The target is a tail assembly chaperone.

Target sequence: MPDKQPVEITDEVKHAHVVNAADARAQASEGQYSFLRSEFRRAKPTAEHPEGEVFEIPHKDLLDNDQQERWEDLQDDLLHKYQREPDVYTPDGKTLIAKGALVVPHRDKDGNRLPPWPYRLAIVLWGEDGAKRAKEGGILLSEIEVIWAKQDQEMKERLASDPKSAGSGSGVATASH

Starting minibinder sequence: GSYEFELDEKYLKKFTPEEKKELFDKLAILEVALIMGKSDQEIQDYADEAIKLYEKYVEKYSQ

All structures and binding changes described here are computational predictions, not experimental observations.

## Candidate 1

As a variant of the starting design, Phe24Tyr with Lys38Arg is predicted to be a far weaker binder. Originally, binder Phe24 rests against the target loop from Leu96 to Lys99, and Lys38 hydrogen-bonds to target Gln75. The added hydroxyl or the bulkier charged group may fit poorly, but the variant cannot be placed reliably on the target. The starting design remains the incumbent.

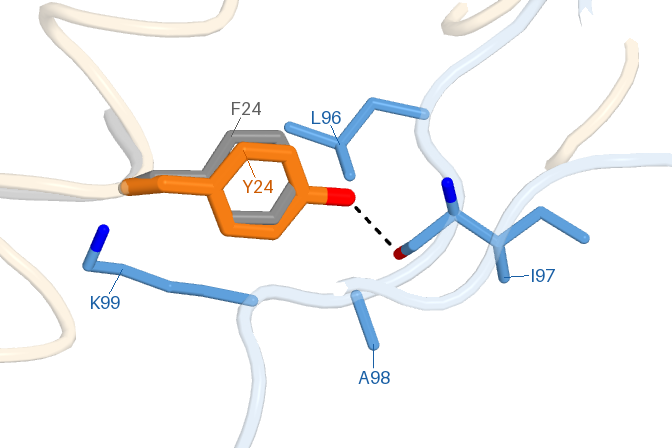
Phe24Tyr is shown with the old side chain in gray, the new one in orange and target Leu96 to Lys99 in blue. In every panel, a dashed line is a polar contact in that particular model; a bond that most other predictions lack is treated as absent in the text.

## Candidate 2

Introduced into the binder, Glu9Phe and Asp40Gly give a predicted affinity that is severely compromised. In the incumbent, Glu9 lies against target Ile97, and Asp40 forms a salt bridge with target Lys156. Glycine cannot keep that bridge and may loosen the third helix, although without a dependable model of the complex neither substitution can be singled out.

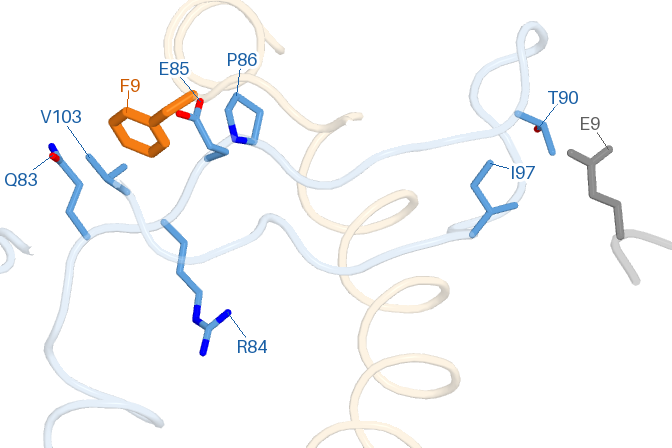
Glu9Phe is overlaid on the earlier pose, near target Arg84, Thr90 and Ile97.

## Candidate 3

Put simply, Val32Leu and Met36Phe are expected to make the binder stick far less tightly. From its second helix, Val32 meets target Gln75, Leu78 and Leu79, while Met36 meets target Trp71, Gln75, Leu78 and Trp117. No credible binding mode emerges for the variant. Both replacements are hydrophobic, which suggests a problem of size or shape.

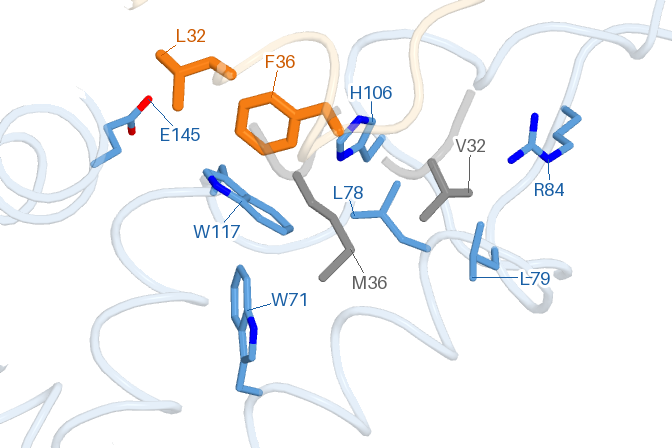
Val32Leu and Met36Phe appear with target Trp71, Leu78, Leu79 and Trp117.

## Candidate 4

The Ala28Asn and Met36Tyr variant is modelled as a much weaker binder than the incumbent. Binder Ala28 only grazes target Leu79, whereas Met36 occupies the hydrophobic patch around target Trp71. The variant's placement is uncertain, but a rigid ring may again be a poor replacement for flexible methionine; Asn28 could also contribute.

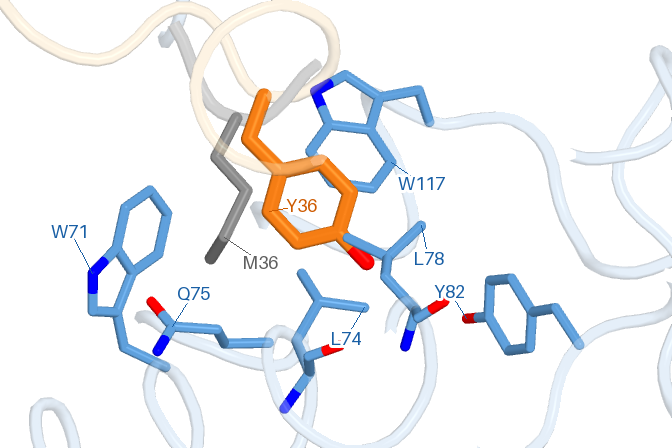
Met36Tyr is overlaid on the earlier pose among target Trp71, Leu74, Leu78 and Trp117.

## Candidate 5

Together, Phe24Asp and Ala28Trp give a computed affinity that is sharply reduced. Aspartate puts a charge where the binder's ring covers target Leu96 and Ile97, and tryptophan adds considerable bulk near target Leu79. Either could disrupt the interface, and no reliable bound structure is available to distinguish them.

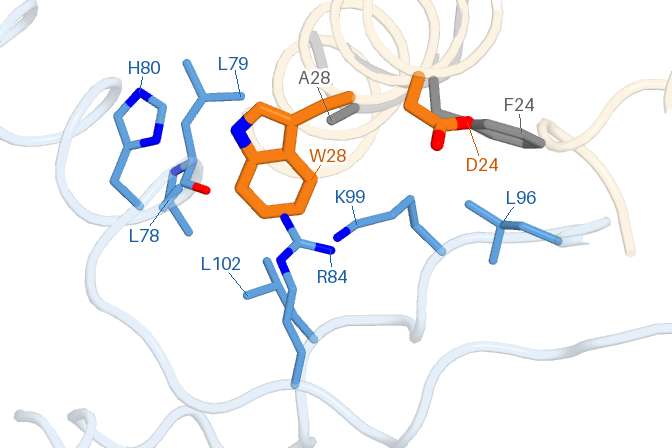
Phe24Asp and Ala28Trp are superimposed on the earlier pose near target Leu79, Arg84, Leu96 and Lys99.

## Candidate 6

Lys38Met and Gln41Arg make the binder stick more tightly in the prediction. Binder position 38 trades its hydrogen bond to target Gln75 for packing against target Trp71, whose aromatic ring suits a nonpolar neighbour. Position 41 has no persistent target contact before or after, so Met38 is the likelier contributor, though it is not tested alone. This candidate becomes the incumbent.

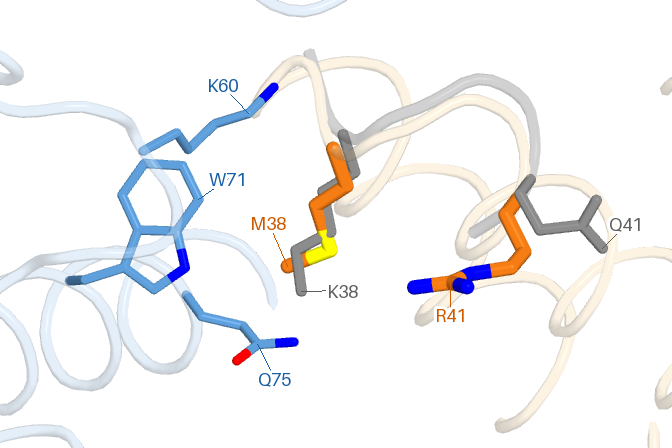
Lys38Met and Gln41Arg are shown with target Lys60, Trp71 and Gln75.

## Candidate 7

As a variant of the incumbent, Ala28Val is a stronger predicted binder. Where alanine merely brushes target Leu79, valine sits against target Lys99. The binder also shifts, bringing its Met38 against target Gln75. A modest increase in nonpolar bulk appears to fill available space, and this single substitution is carried forward.

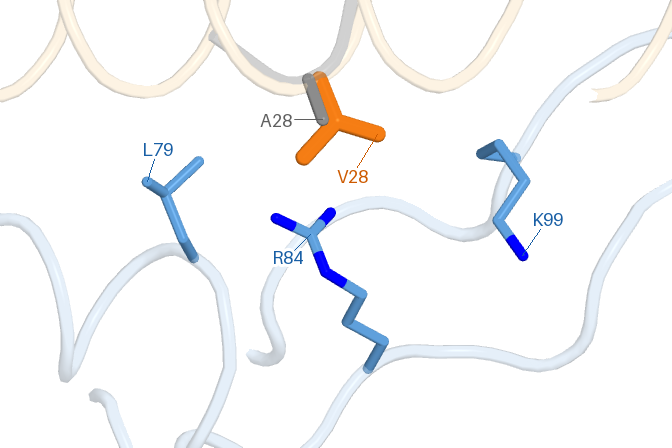
Ala28Val is shown beside target Leu79, Arg84 and Lys99.

## Candidate 8

Introduced into the binder, Ile29Glu and Glu42Lys give an improved predicted affinity. Ile29 by now only skims target Leu79, while Glu29 packs against it, presumably through its methylene groups. Lys42 gains a marginal contact with target Asp61, where a positive charge may help, and binder Tyr46 gains a hydrogen bond to target Gln75. The contributions cannot be separated, and both substitutions join the incumbent.

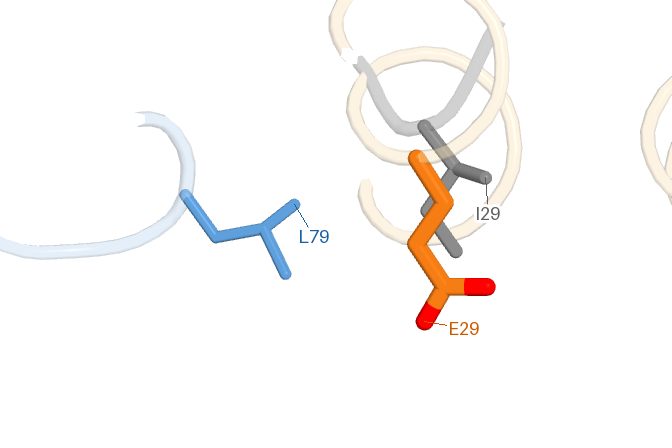
Ile29Glu is shown next to target Leu79.

## Candidate 9

Put simply, Leu7Ile and Ser62Asn are expected to leave the binder sticking about as before. Unlike Leu7, Ile7 contacts target Thr174 to Ser176, partly through backbone hydrogen bonds, and binder Tyr3 reaches target Gly171. Binder position 62 stays unengaged. The new contacts bring no evident benefit, perhaps because the target's terminal segment is flexible, and the incumbent stands.

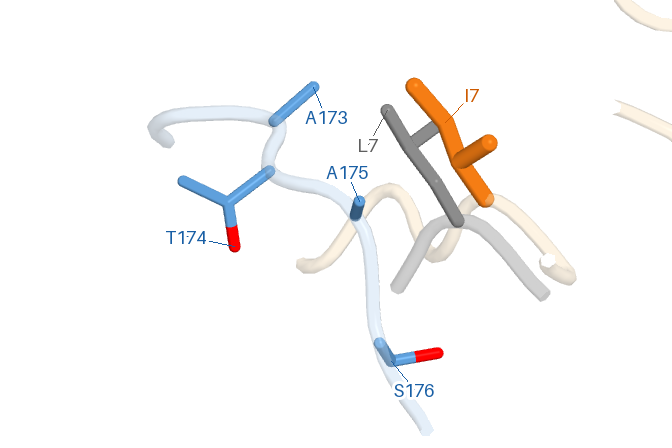
Leu7Ile appears alongside target Ala173 to Ser176.

## Candidate 10

The Lys13Leu and Phe24His variant is predicted to be a far weaker binder. Leu13 keeps the lysine's contact with target Thr95. His24 hydrogen-bonds to the backbone of target Leu96 but lacks the phenylalanine's packing against Ile97 and Ala98. The binder moves, and its Leu12 also loses target Ile97. Reduced coverage of this loop may outweigh a regained contact between binder Met38 and target Trp71.

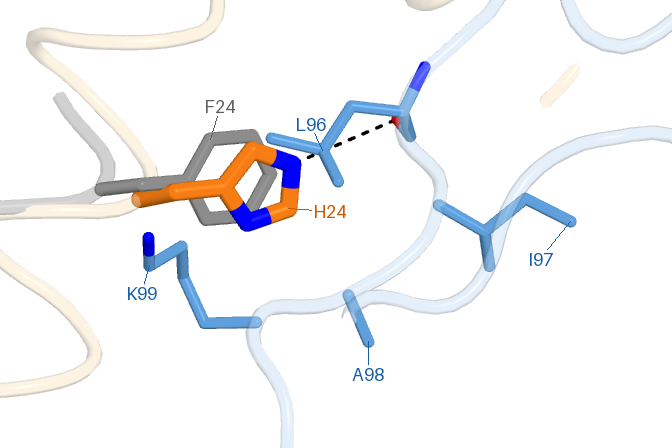
Phe24His is shown with target Leu96 to Lys99.

## Candidate 11

Combined, Lys20Leu and Phe24His give a modelled affinity that is roughly conserved. Binder position 20 stays at the fringe of target Thr95 and Leu96. Here His24 both bonds to the backbone of target Leu96 and covers the loop through Lys99. Histidine can therefore be tolerated, and the previous loss may reflect Lys13Leu or that particular pairing. The incumbent is retained.

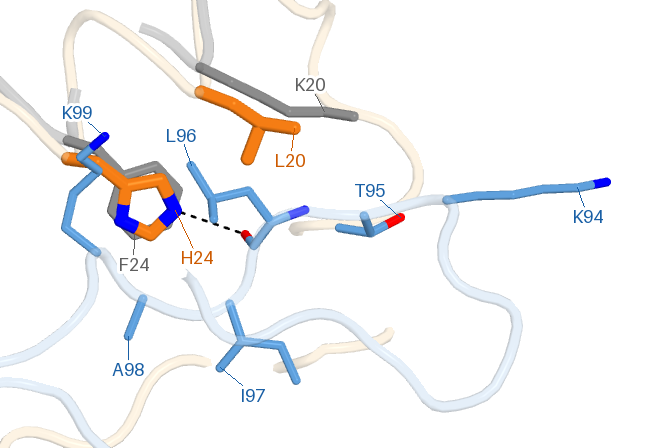
Lys20Leu and Phe24His are shown with target Lys94 to Lys99.

## Candidate 12

Glu29Leu and Glu31Asn are computed to make the binder stick much less tightly. Leu29 preserves the contact with target Leu79, but the shorter, neutral Asn31 loses the salt bridge to target Arg84, and the binder repositions. The missing charge pair is the more plausible cause, although it is not isolated.

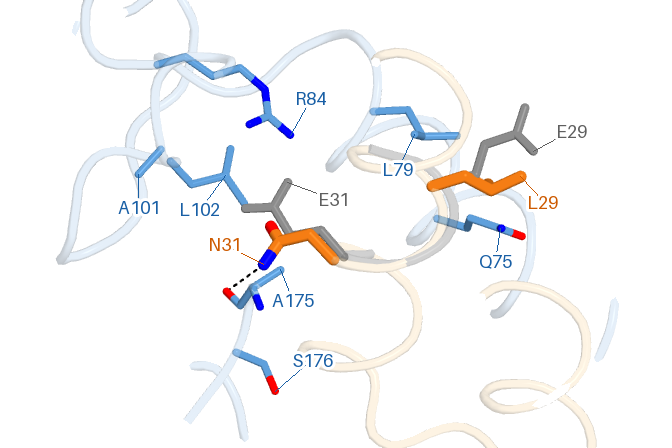
Glu29Leu and Glu31Asn appear with target Gln75, Leu79, Arg84 and Leu102.

## Candidate 13

As a variant of the incumbent, Gly1Ala is predicted to be about as effective a binder. Neither version of this terminal residue engages the target steadily. A shift lets binder Met38 meet target Trp71 without clear benefit, and the substitution is not kept.

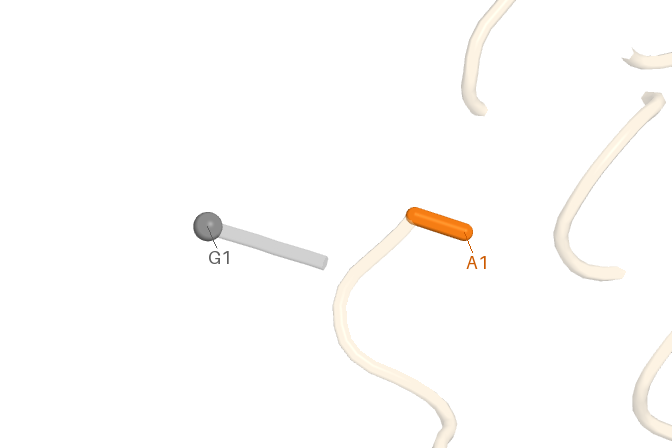
Gly1Ala is shown with the old binder overlaid on the new pose and no target residue close enough to draw.

## Candidate 14

Introduced into the binder, Phe5His and Glu9Ala give an expected affinity that is heavily compromised. Glu9 rests against target Thr90 in the incumbent, whereas in the shifted complex Ala9 only grazes target Leu140 and Glu143. His5 brushes target Lys150, where Phe5 has no lasting contact. Losing the Thr90 contact may matter, as may altering the binder's own strand at position 5.

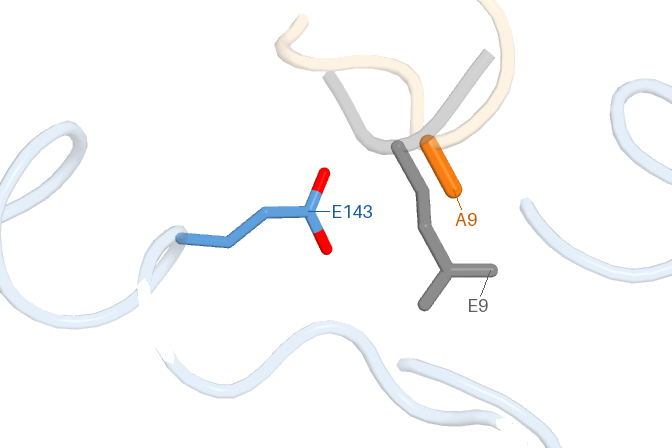
Glu9Ala is shown near target Glu143, with the old binder overlaid on the new pose.

## Candidate 15

In short, Ser2Asn and Leu34Met leave the modelled binder sticking much as before. Although its placement changes, neither position holds a stable target contact in either design, which fits the neutral result. Neither substitution is adopted.

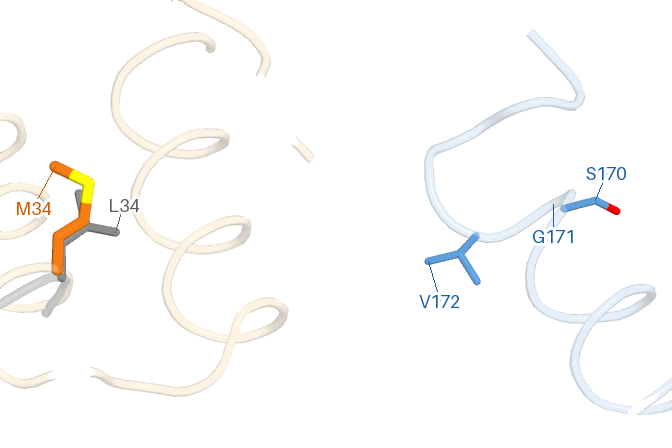
Leu34Met is shown with target Ser170, Gly171 and Val172.

## Candidate 16

The Leu27Val and Ile35Leu variant is a comparably effective binder in the prediction. Leu35 keeps the isoleucine's contact with target Leu78 and adds His106 and Trp117, while binder position 27 stays unengaged. Binder Met38 gains target Trp71, but Val32 loses target Gln75. The packing seems to be redistributed with little net gain, and the incumbent stands.

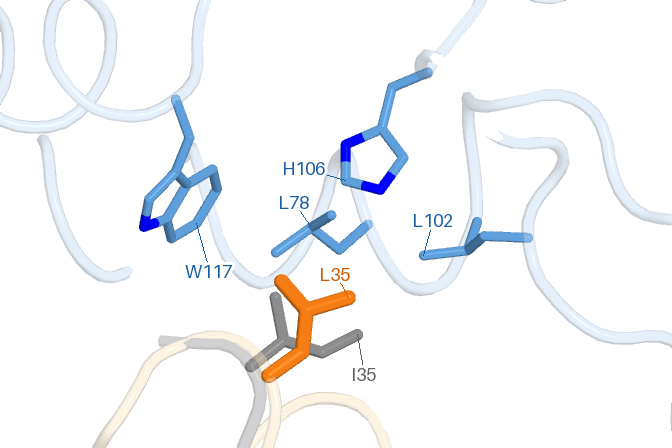
Ile35Leu appears among target Leu78, Leu102, His106 and Trp117.

## Candidate 17

Together, Ile35Thr and Asp40Glu give a predicted affinity that is essentially conserved. The smaller Thr35 loosens contact with target Leu78, and either acid at position 40 now scarcely reaches target Lys156. Binder Glu29 loses target Leu79, but Glu31 bonds to the backbone of target Leu102 and Met38 meets target Trp71. These changes may offset one another, and the incumbent is unchanged.

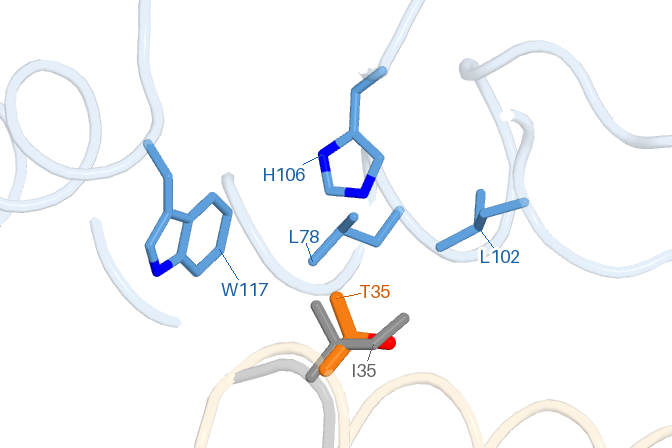
Ile35Thr appears among target Leu78, Leu102, His106 and Trp117.

## Candidate 18

Put simply, Leu12Ser and Val32Gln are predicted to make the binder stick far less tightly. In the incumbent, Leu12 lies against target Ile97, and Val32 against target Gln75, Leu78 and Leu79. Polar replacements probably suit these largely hydrophobic sites poorly, but the variant has no trustworthy bound arrangement to confirm this.

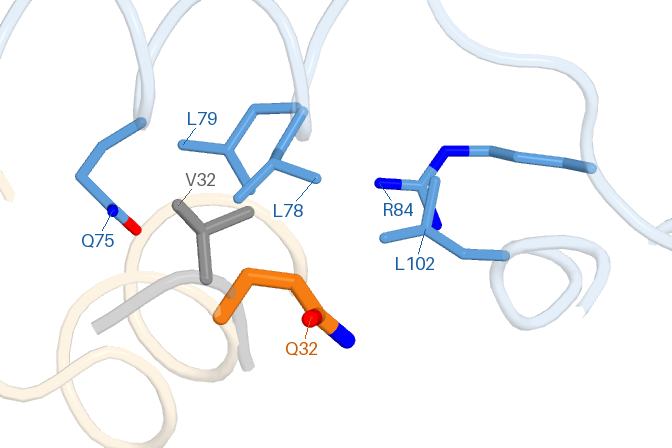
Val32Gln is shown with target Gln75, Leu78 and Leu79.

## Final design

Candidate 8 is the best design overall, with far better predicted binding than the start. It carries Ala28Val, Ile29Glu, Lys38Met, Gln41Arg and Glu42Lys.

Final sequence: GSYEFELDEKYLKKFTPEEKKELFDKLVELEVALIMGMSDRKIQDYADEAIKLYEKYVEKYSQ

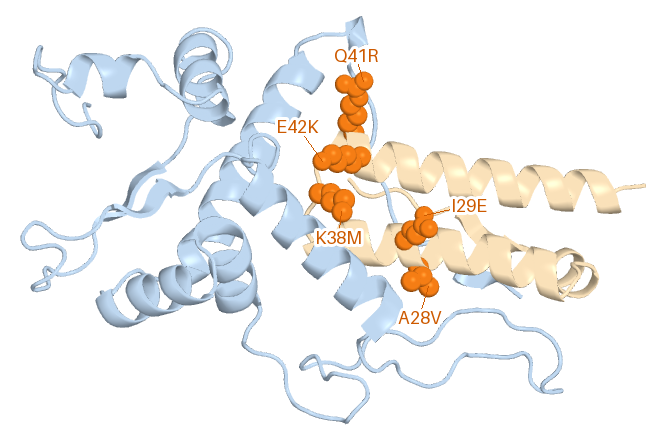
The final complex shows the target in pale blue, the binder in pale orange and the side chains that differ from the start as orange spheres.

## What the target wants from a binder

The predictions favor closely fitted nonpolar side chains against the target's helical surface of Trp71, Gln75, Leu78, Leu79 and Trp117. Binder Val32 and Met36 carry this patch, supported by methionine at 38, Glu29 against target Leu79, and hydrogen bonds from Tyr46 to target Gln75 and from the Gly37 backbone to target Lys60. Nearby, they favor valine over alanine at 28 and an acid at 31 to pair with target Arg84. Position 35 is more permissive, accepting leucine or threonine in the pairs tested.

Along the target loop from Thr90 to Lys99, the predictions favor keeping binder Glu9, Leu12 and Lys13, with a ring at 24: phenylalanine or, in one setting, histidine. The changes to avoid, all inferred from paired substitutions, are aromatic residues at 36, larger or polar residues at 32, asparagine or tryptophan at 28, tyrosine or aspartate at 24, and loss of the charge at 31.